The target is Prp, a bacterial cysteine protease involved in ribosomal protein processing. The site is a helical surface, partly hydrophobic and partly acidic, that runs through a short loop into a strand.

Target sequence: MTRVVYKKNHGHYFECTGHSNYDQNGKDLVCAAVSTLCCTLANSLMEKGIEPIAYEDGAVVIRTSEEDLETSTIFHTVMIGFDCLAEQYGDYIEIF

The binder is an antibody Fv, numbered sequentially along each chain, which starts as: VH: QVQLVQSGAELKKPGSSVKVSCKASGYTPSVLSINWVKQAPGQGLEWIGRIWIRFGYTHYNQDFKDKATLTVDKSTNTAYMELSSLRSEDTAVYYCARIYNNGFADWGQGTLVTVSS VL: DIQMTQSPSTLSASVGDRVTITCKASENIGNPLSWYQQKPGKAPKLLIYGASTLQTGVPSRFSGSGSGTDFTLTISSLQPDDFATYYCGQATPLPATFGQGTKVEVK

A model of the two together, with the target as the first chain:
């Protein structure tokens, strides 16, 4: 089960952690989509000088006090992706 | 479990408007969007539109674009549908529902809107 | 828009019968087809998602099959609680669309 947390309060907090269930039917698709979304988020923010707290297998954690439009747009775009994914694959990914 | 609780039945005159609410509660995981579905008496199901709770983003069925307006109060997890310029053909039960695994897994109890001359 | 066409519109059956309802999409939608049960005065209830996956709490006598354009709901041995109207529906792509319904009634 992949767990995603996103909070907007005096900046942005994002956390993606997960232990996938070994149900073969959705495993590869969800893992690929989650990895792509996390990679897109982390690298887009690092290009702006925002370093993740964690960026490793099984954990991506990002906290920033930046509230500028560009930073907020990056989070919004990626979170739309996670929202869409969670609606399709609710058995494999949850958003908190 | 996710629960969707809708506002009560409405009796309206032609030309008026009505606003139906749908409150999402008791959730784990999050309710991400609220969809609205019309069922006229003795008829099937017709999708009206969807609103994403996080950012208020909307998608409308073209047939309802000039009839329905969807809004959300993120602080209370409450979605609203306003129907304008009511006519007799707007008499129906209106459901809110949420998608889980590409299916409408959770439904509100329905709100009967009756438009009578 | 994707049109969903169900067959039959009405079906008379007895307890114990095997019931089969079909749903045809106007174009290929892959696997994300859902089946719903609705009783008078009640909201629809999701039975099957992803064409063939049973929703939690749904009896195992219900099953779904198909992909692409042609989908089937089967009730292996009809029970008294199963007399209802059944809908197929898809929610990807938008607009979400439903079949016209199949009423399963007492023979």
């Amino acid at each position: 089960m992949t767990r995603v947390v996103y909070k907007k309060n005096h900046g942005h907090y994002f956390e993606c952690t997960g232990h996938s269930n070994y149900d073969q039917n959705g495993k590869d698709l969800v893992c690929a989509a989650v990895s792509t979304l996390c990679c897109t988020l982390a690298n887009s923010l690092m290009e702006k000088g925002i370093e993740p707290i964690a960026y490793e297998d099984g954990a991506v954690v990002i906290r920033t006090s930046e509230e500028d439009l560009e930073t907020s747009t990056i989070f919004h775009t990626v979170m739309i992706g996670f929202d869409c994914l969670a609606e399709q694959y609710g058995d494999y990914i949850e958003i908190f | 479990q996710v629960q969707l609780v809708q506002s009560g039945a409405e009796l309206k005159k032609p030309g008026s408007s009505v606003k139906v609410s749908c409150k999402a509660s008791g959730y784990t995981p999050s309710v991400l969007s609220i969809n609205w579905v019309k069922q006229a008496p003795g008829q099937g199901l017709e999708w009206i539109g969807r609103i994403w709770i996080r950012f208020g983003y909307t998608h409308y069925n073209q047939d309802f674009k000039d009839k329905a307006t969807l809004t959300v109060d993120k602080s209370t997890n409450t979605a609203y549908m306003e129907l304008s310029s009511l006519r007799s053909e707007d008499t129906a039960v209106y459901y809110c529902a949420r998608i889980y695994n590409n299916g409408f897994a959770d439904w509100g109890q329905g709100t009967l809107v009756t438009v009578s001359s | 828009d994707i049109q969903m066409t169900q067959s039959p519109s009405t079906l008379s059956a007895s307890v114990g019968d095997r019931v089969t309802i079909t749903c045809k999409a106007s174009e290929n939608i892959g696997n994300p087809l859902s089946w719903y049960q609705q009783k008078p005065g009640k909201a629809p209830k999701l039975l099957i998602y992803g064409a063939s996956t049973l929703q939690t709490g749904v009896p195992s006598r219900f099953s779904g099959s198909g992909s692409g354009t042609d989908f089937t709901l089967t009730i292996s041995s009809l029970q008294p609680d199963d007399f209802a109207t059944y809908y197929c529906g898809q929610a990807t792509p938008l607009p979400a669309t439903f079949g016209q319904g199949t009423k399963v009634e007492v023979k």

All structures and outcomes here come from a predictive model rather than from measurement, so real binding may differ.

At the start, all three heavy-chain binding loops converge on target Glu87. CDR-H1 also reaches the strand around target Ile95, CDR-H2 covers the helix around target Met79, and CDR-H3 meets the loop at target Gly90. Each trial alters the template, meaning the best design so far.

What happens with heavy-chain p.Pro29Ala and p.Leu32Ile, both in CDR-H1? The proline rests against target Glu94, and the leucine against target Asp83, Ala86 and Glu87.

Result: The pair is predicted to be helpful and enters the template. The alanine only grazes target Ile95, while the isoleucine keeps the leucine's partners. Removing proline may relax the loop, or isoleucine may fit the helix better; their contributions cannot be separated.

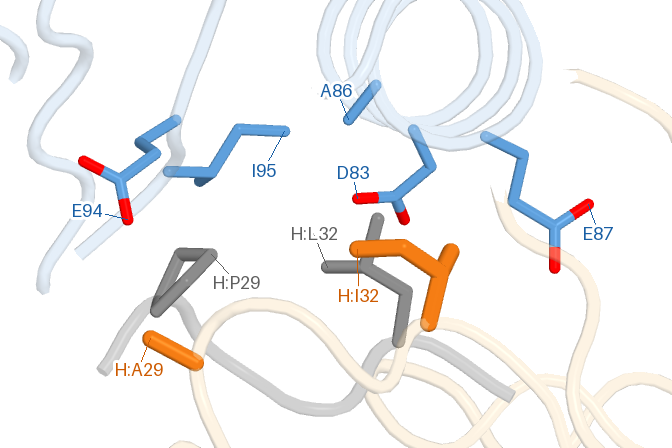
Heavy-chain p.Pro29Ala and p.Leu32Ile, with old side chains gray, new ones orange, and target Asp83, Ala86, Glu87, Glu94 and Ile95 blue. Only one of the repeated predictions is pictured each time, with dashes for its possible hydrogen bonds; the discussion ignores those that don't recur across predictions.

How does the design respond to heavy-chain p.Trp52Arg and p.Ile99Val? The CDR-H2 tryptophan lies over target Asp83, Cys84 and Glu87, and the CDR-H3 isoleucine touches that same glutamate.

Result: This combination is predicted to be helpful, and both substitutions are kept. The arginine forms a salt bridge with target Glu87, replacing one from heavy-chain Arg50, and the valine preserves the packing. A positive charge may suit this acidic spot better than an aromatic ring, though the valine could also contribute.

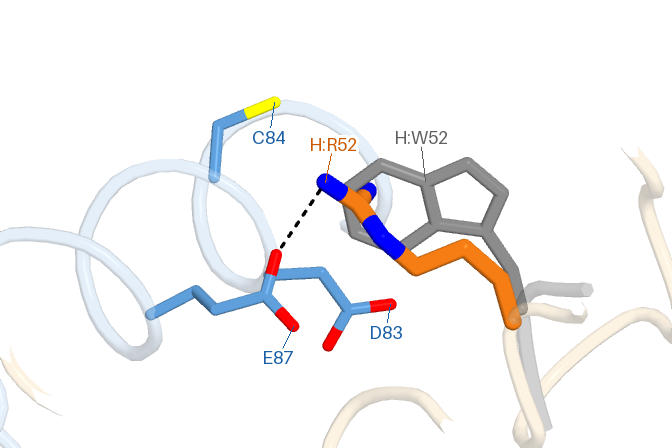
Heavy-chain p.Trp52Arg beside target Asp83, Cys84 and Glu87.

What follows from heavy-chain p.Ser33Asn and p.Tyr57Arg? The CDR-H1 serine hydrogen-bonds to target Glu87. The CDR-H2 tyrosine hydrogen-bonds to target His76 and lies against both it and Ile80.

Result: The change is predicted to be harmful, so the template stands. The asparagine keeps the serine's bond, but the arginine finds no stable partner. Losing the tyrosine's contacts may outweigh polar gains elsewhere, including the restored heavy-chain Arg50 salt bridge.

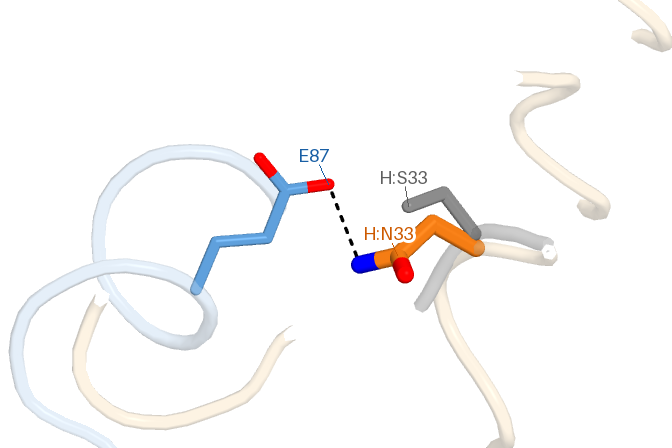
Heavy-chain p.Ser33Asn beside target Glu87.

What about heavy-chain p.Arg54Gly and p.Phe55Trp, neighbors in CDR-H2? The arginine lies along target Met79 and Asp83, forming a salt bridge with the latter. The phenylalanine covers target His76, Met79 and Ile80.

Result: Predicted to be very harmful, the pair is dropped. The binder shifts, with the tryptophan against target Thr73, His76 and Ile80 and the glycine hardly reaching His76. Heavy-chain Ile32 also loses contact with target Asp83 and Ala86. The missing salt bridge, the larger ring or both may displace the loops.

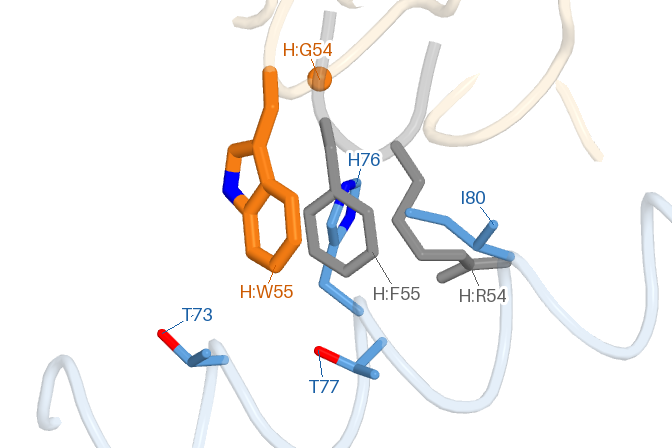
Heavy-chain p.Arg54Gly and p.Phe55Trp near target Thr73, His76, Thr77 and Ile80, with the old binder overlaid on the new pose.

What does heavy-chain p.Tyr100Leu do alone? This CDR-H3 tyrosine sits against target Gly90, hydrogen-bonding to its backbone and to target Asp91.

Result: Leucine is predicted to be helpful and joins the template. It only brushes target Ala86, Glu87 and Gly90. Elsewhere, however, heavy-chain Ser30 regains hydrogen bonds to the backbone of target Ile95, and heavy-chain Tyr27 meets target Phe96. A moderately sized nonpolar residue here may let CDR-H1 settle against the strand.

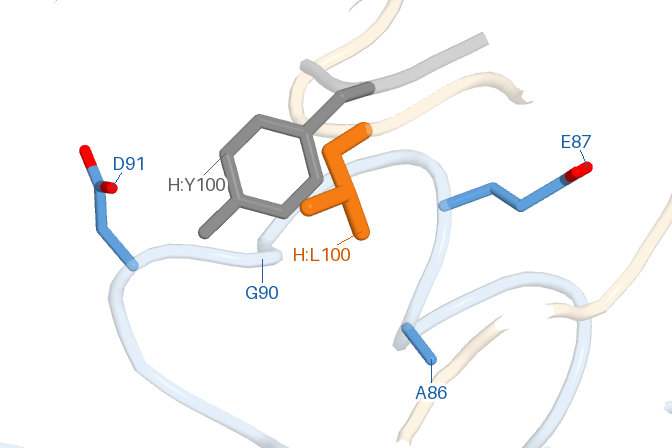
Heavy-chain p.Tyr100Leu with target Ala86, Glu87, Gly90 and Asp91.

How does heavy-chain p.Ser33His fare? It puts a ring in place of the small hydroxyl side chain that bonds to target Glu87.

Result: The substitution is predicted to be harmful, and serine stays. Histidine also bonds to the glutamate, but heavy-chain Arg52 switches its salt bridge from target Glu87 to Asp83, and some nearby packing disappears. The extra bulk probably disturbs the residues gathered around the glutamate.

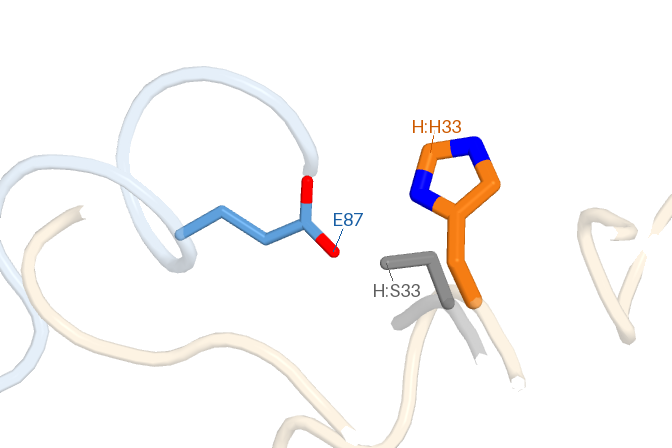
Heavy-chain p.Ser33His next to target Glu87.

What is the effect of heavy-chain p.Ile32Ala? The isoleucine now touches target Asp83, Ala86 and Glu87 on the helix and Ile95 on the strand.

Result: Alanine is predicted to be very harmful and is not kept. It still meets target Asp83 and Glu87 but no longer Ala86 or Ile95. A lone methyl group seems too short to fill the space between helix and strand.

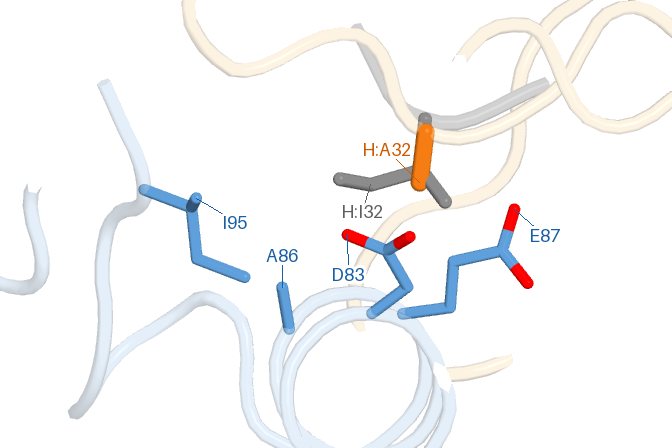
Heavy-chain p.Ile32Ala among target Asp83, Ala86, Glu87 and Ile95.

What comes of heavy-chain p.Tyr27Leu with p.Asn101Met? The CDR-H1 tyrosine hydrogen-bonds to target Glu94 and rests on it and Phe96. The CDR-H3 asparagine bonds to the backbones of target Glu87, Gly90 and Asp91, and to the Asp91 side chain.

Result: Together they are predicted to be very harmful, leaving the template unchanged. The leucine makes no lasting contact. The methionine lies against target Tyr89 and Asp91, retaining only the backbone bond to Glu87. Heavy-chain Ser30 and Asn102 lose backbone bonds too. Neither new side chain can replace the old hydrogen bonds, a likely cost at either position.

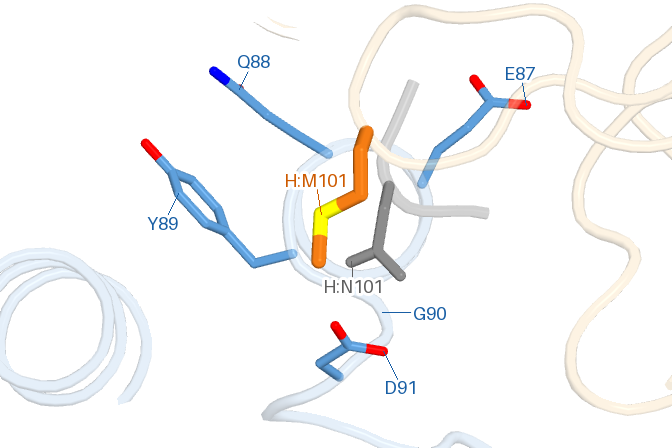
Heavy-chain p.Asn101Met along target Glu87 through Asp91.

What happens with light-chain p.Thr92Asn? This CDR-L3 threonine has no consistent contact with the target.

Result: The swap is predicted to be harmless but brings no clear gain, so threonine stays. The asparagine just skims target Gln88, suggesting that the position is too peripheral for this exchange to matter.

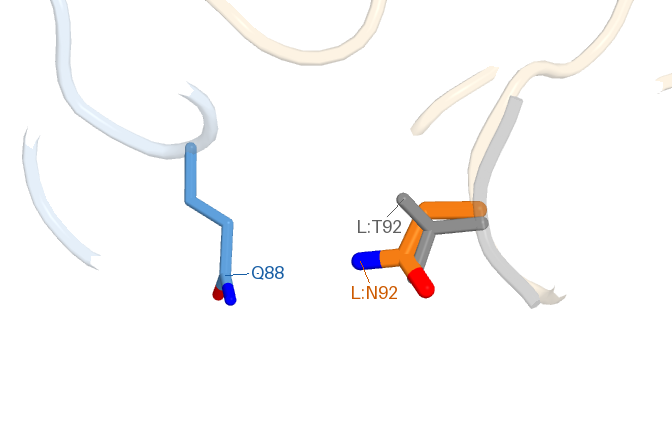
Light-chain p.Thr92Asn near target Gln88.

How does heavy-chain p.Phe55Leu turn out? It exchanges the ring covering target His76, Met79 and Ile80 for a branched hydrophobic group.

Result: This substitution is predicted to be very harmful and is discarded. Leucine touches the same residues, so its own contacts do not explain the drop. Heavy-chain Tyr57 moves its packing from target His76 to Ile80, and heavy-chain Ser30 loses its strand bonds, hinting that phenylalanine's shape helps position the binder.

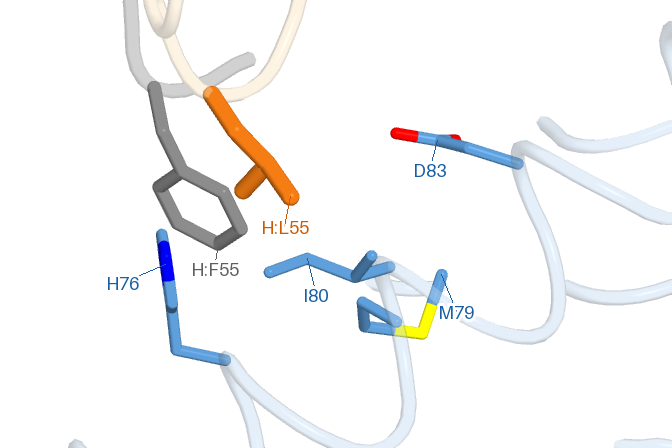
Heavy-chain p.Phe55Leu with target His76, Met79, Ile80 and Asp83.

What if heavy-chain p.Ile32Phe and p.Tyr57Trp come together? The isoleucine spans the target's helix and strand, while the tyrosine rests on target His76 and hydrogen-bonds to it.

Result: The template stays, as the pair is predicted to be very harmful. The phenylalanine keeps the isoleucine's partners, and the tryptophan trades target His76 for Ile80. CDR-H1 loses packing against target Phe96 and a backbone bond to Ile95. Either larger ring might push the binder away from the strand.

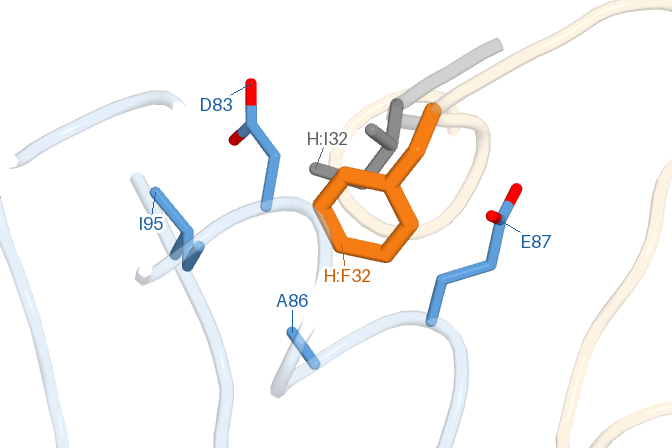
Heavy-chain p.Ile32Phe among target Asp83, Ala86, Glu87 and Ile95.

What do heavy-chain p.Val99Lys and p.Asn101Lys bring to CDR-H3? The valine leans on target Glu87, and the asparagine bonds to target Glu87, Gly90 and Asp91.

Result: The lysines are predicted to be very harmful, and neither is retained. Heavy-chain Lys99 scarcely reaches target Glu87. Heavy-chain Lys101 keeps the backbone bond to that glutamate and gains a salt bridge with target Asp91, but the bonds to the loop's backbone vanish, as do those from heavy-chain Ser30 to the strand. Opposite charge apparently cannot make up for lost fit.

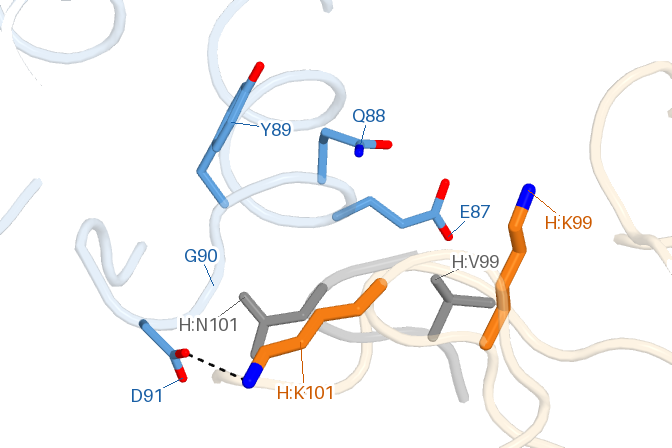
Heavy-chain p.Val99Lys and p.Asn101Lys along target Glu87 through Asp91.

Where does heavy-chain p.Arg52Leu lead? The arginine forms a salt bridge with target Glu87.

Result: Leucine is predicted to be very harmful, so arginine remains. The new side chain has no stable hold on the target, and other contacts are unchanged. This isolated substitution supports the idea that pairing with the glutamate is the position's main contribution.

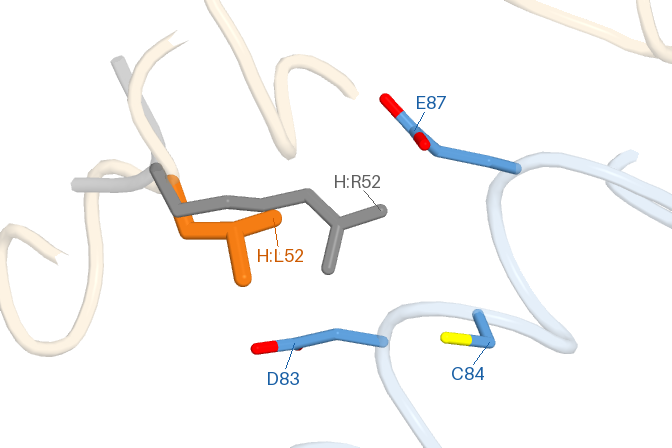
Heavy-chain p.Arg52Leu beside target Asp83, Cys84 and Glu87.

What about heavy-chain p.Leu100Asn, which places a polar group where leucine lightly touches target Ala86, Glu87 and Gly90?

Result: Predicted to be harmful, it is set aside. The asparagine grazes those residues and target Asp91, while heavy-chain Tyr27 leaves target Phe96 and heavy-chain Ser30 loses its bonds to target Ile95. These contacts were also absent with tyrosine here, so leucine's advantage may be indirect.

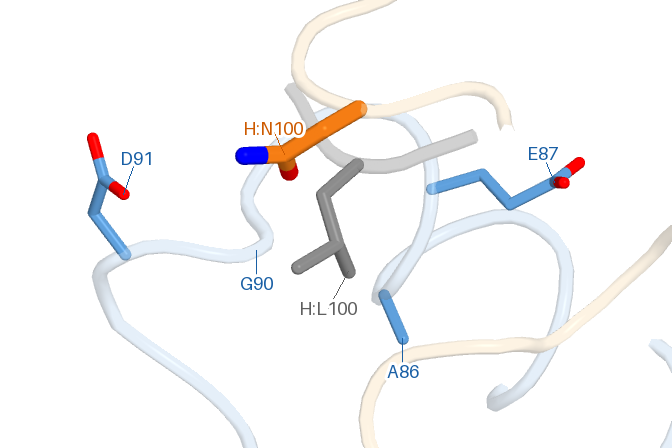
Heavy-chain p.Leu100Asn with target Ala86, Glu87, Gly90 and Asp91.

How do heavy-chain p.Arg54Asn and p.Asn101His fare? The arginine touches target Met79 and pairs with Asp83, while the asparagine bonds to target Glu87, Gly90 and Asp91.

Result: The combination is predicted to be very harmful and is not adopted. The binder cannot be placed reliably, so there are no new contacts to interpret. Disturbing polar anchors on both helix and loop is a plausible cause.

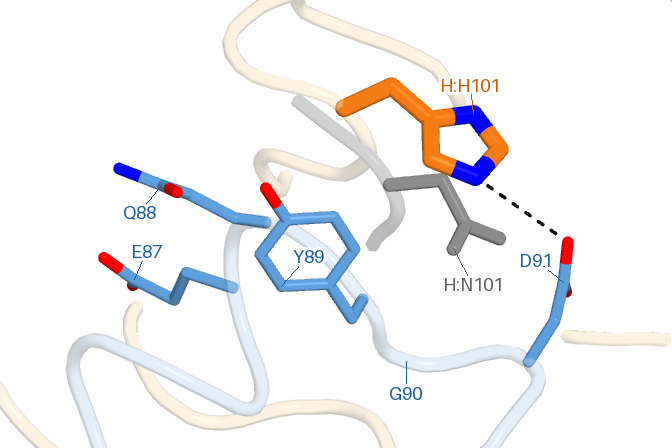
Heavy-chain p.Asn101His with target Glu87 through Asp91.

The best design overall carries heavy-chain p.Pro29Ala, p.Leu32Ile, p.Trp52Arg, p.Ile99Val and p.Tyr100Leu. It is predicted to be far better than the start, and its interface is modelled with confidence.

Final sequence: VH: QVQLVQSGAELKKPGSSVKVSCKASGYTASVISINWVKQAPGQGLEWIGRIRIRFGYTHYNQDFKDKATLTVDKSTNTAYMELSSLRSEDTAVYYCARVLNNGFADWGQGTLVTVSS VL: DIQMTQSPSTLSASVGDRVTITCKASENIGNPLSWYQQKPGKAPKLLIYGASTLQTGVPSRFSGSGSGTDFTLTISSLQPDDFATYYCGQATPLPATFGQGTKVEVK

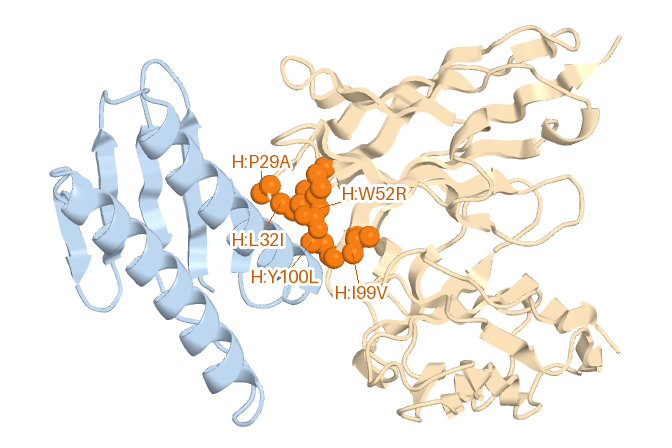
The whole final complex, with the target pale blue, the binder pale orange and side chains that differ from the start as orange spheres.

What, then, does this target want? The predictions favor well-placed positive charges against its acidic helix: heavy-chain Arg52 at target Glu87 and, on the evidence of paired substitutions only, heavy-chain Arg54 at target Asp83. They favor hydrophobic groups of particular shape, with heavy-chain Ile32 between helix and strand and heavy-chain Phe55 over target His76, Met79 and Ile80. Compact polar residues appear to suit the hydrogen-bonding positions, namely heavy-chain Ser33 at target Glu87 and heavy-chain Asn101 at the loop, although the latter is never changed alone.

The predictions also favor heavy-chain Leu100, which accompanies bonding between heavy-chain Ser30 and the target strand, a contact many poorer designs lose. In the heavy chain, they argue against shrinking Ile32, enlarging Ser33, or replacing Arg52 or Phe55 with leucine, and more tentatively against giving up Tyr27 or Tyr57 or adding lysines to CDR-H3 simply because the site is acidic.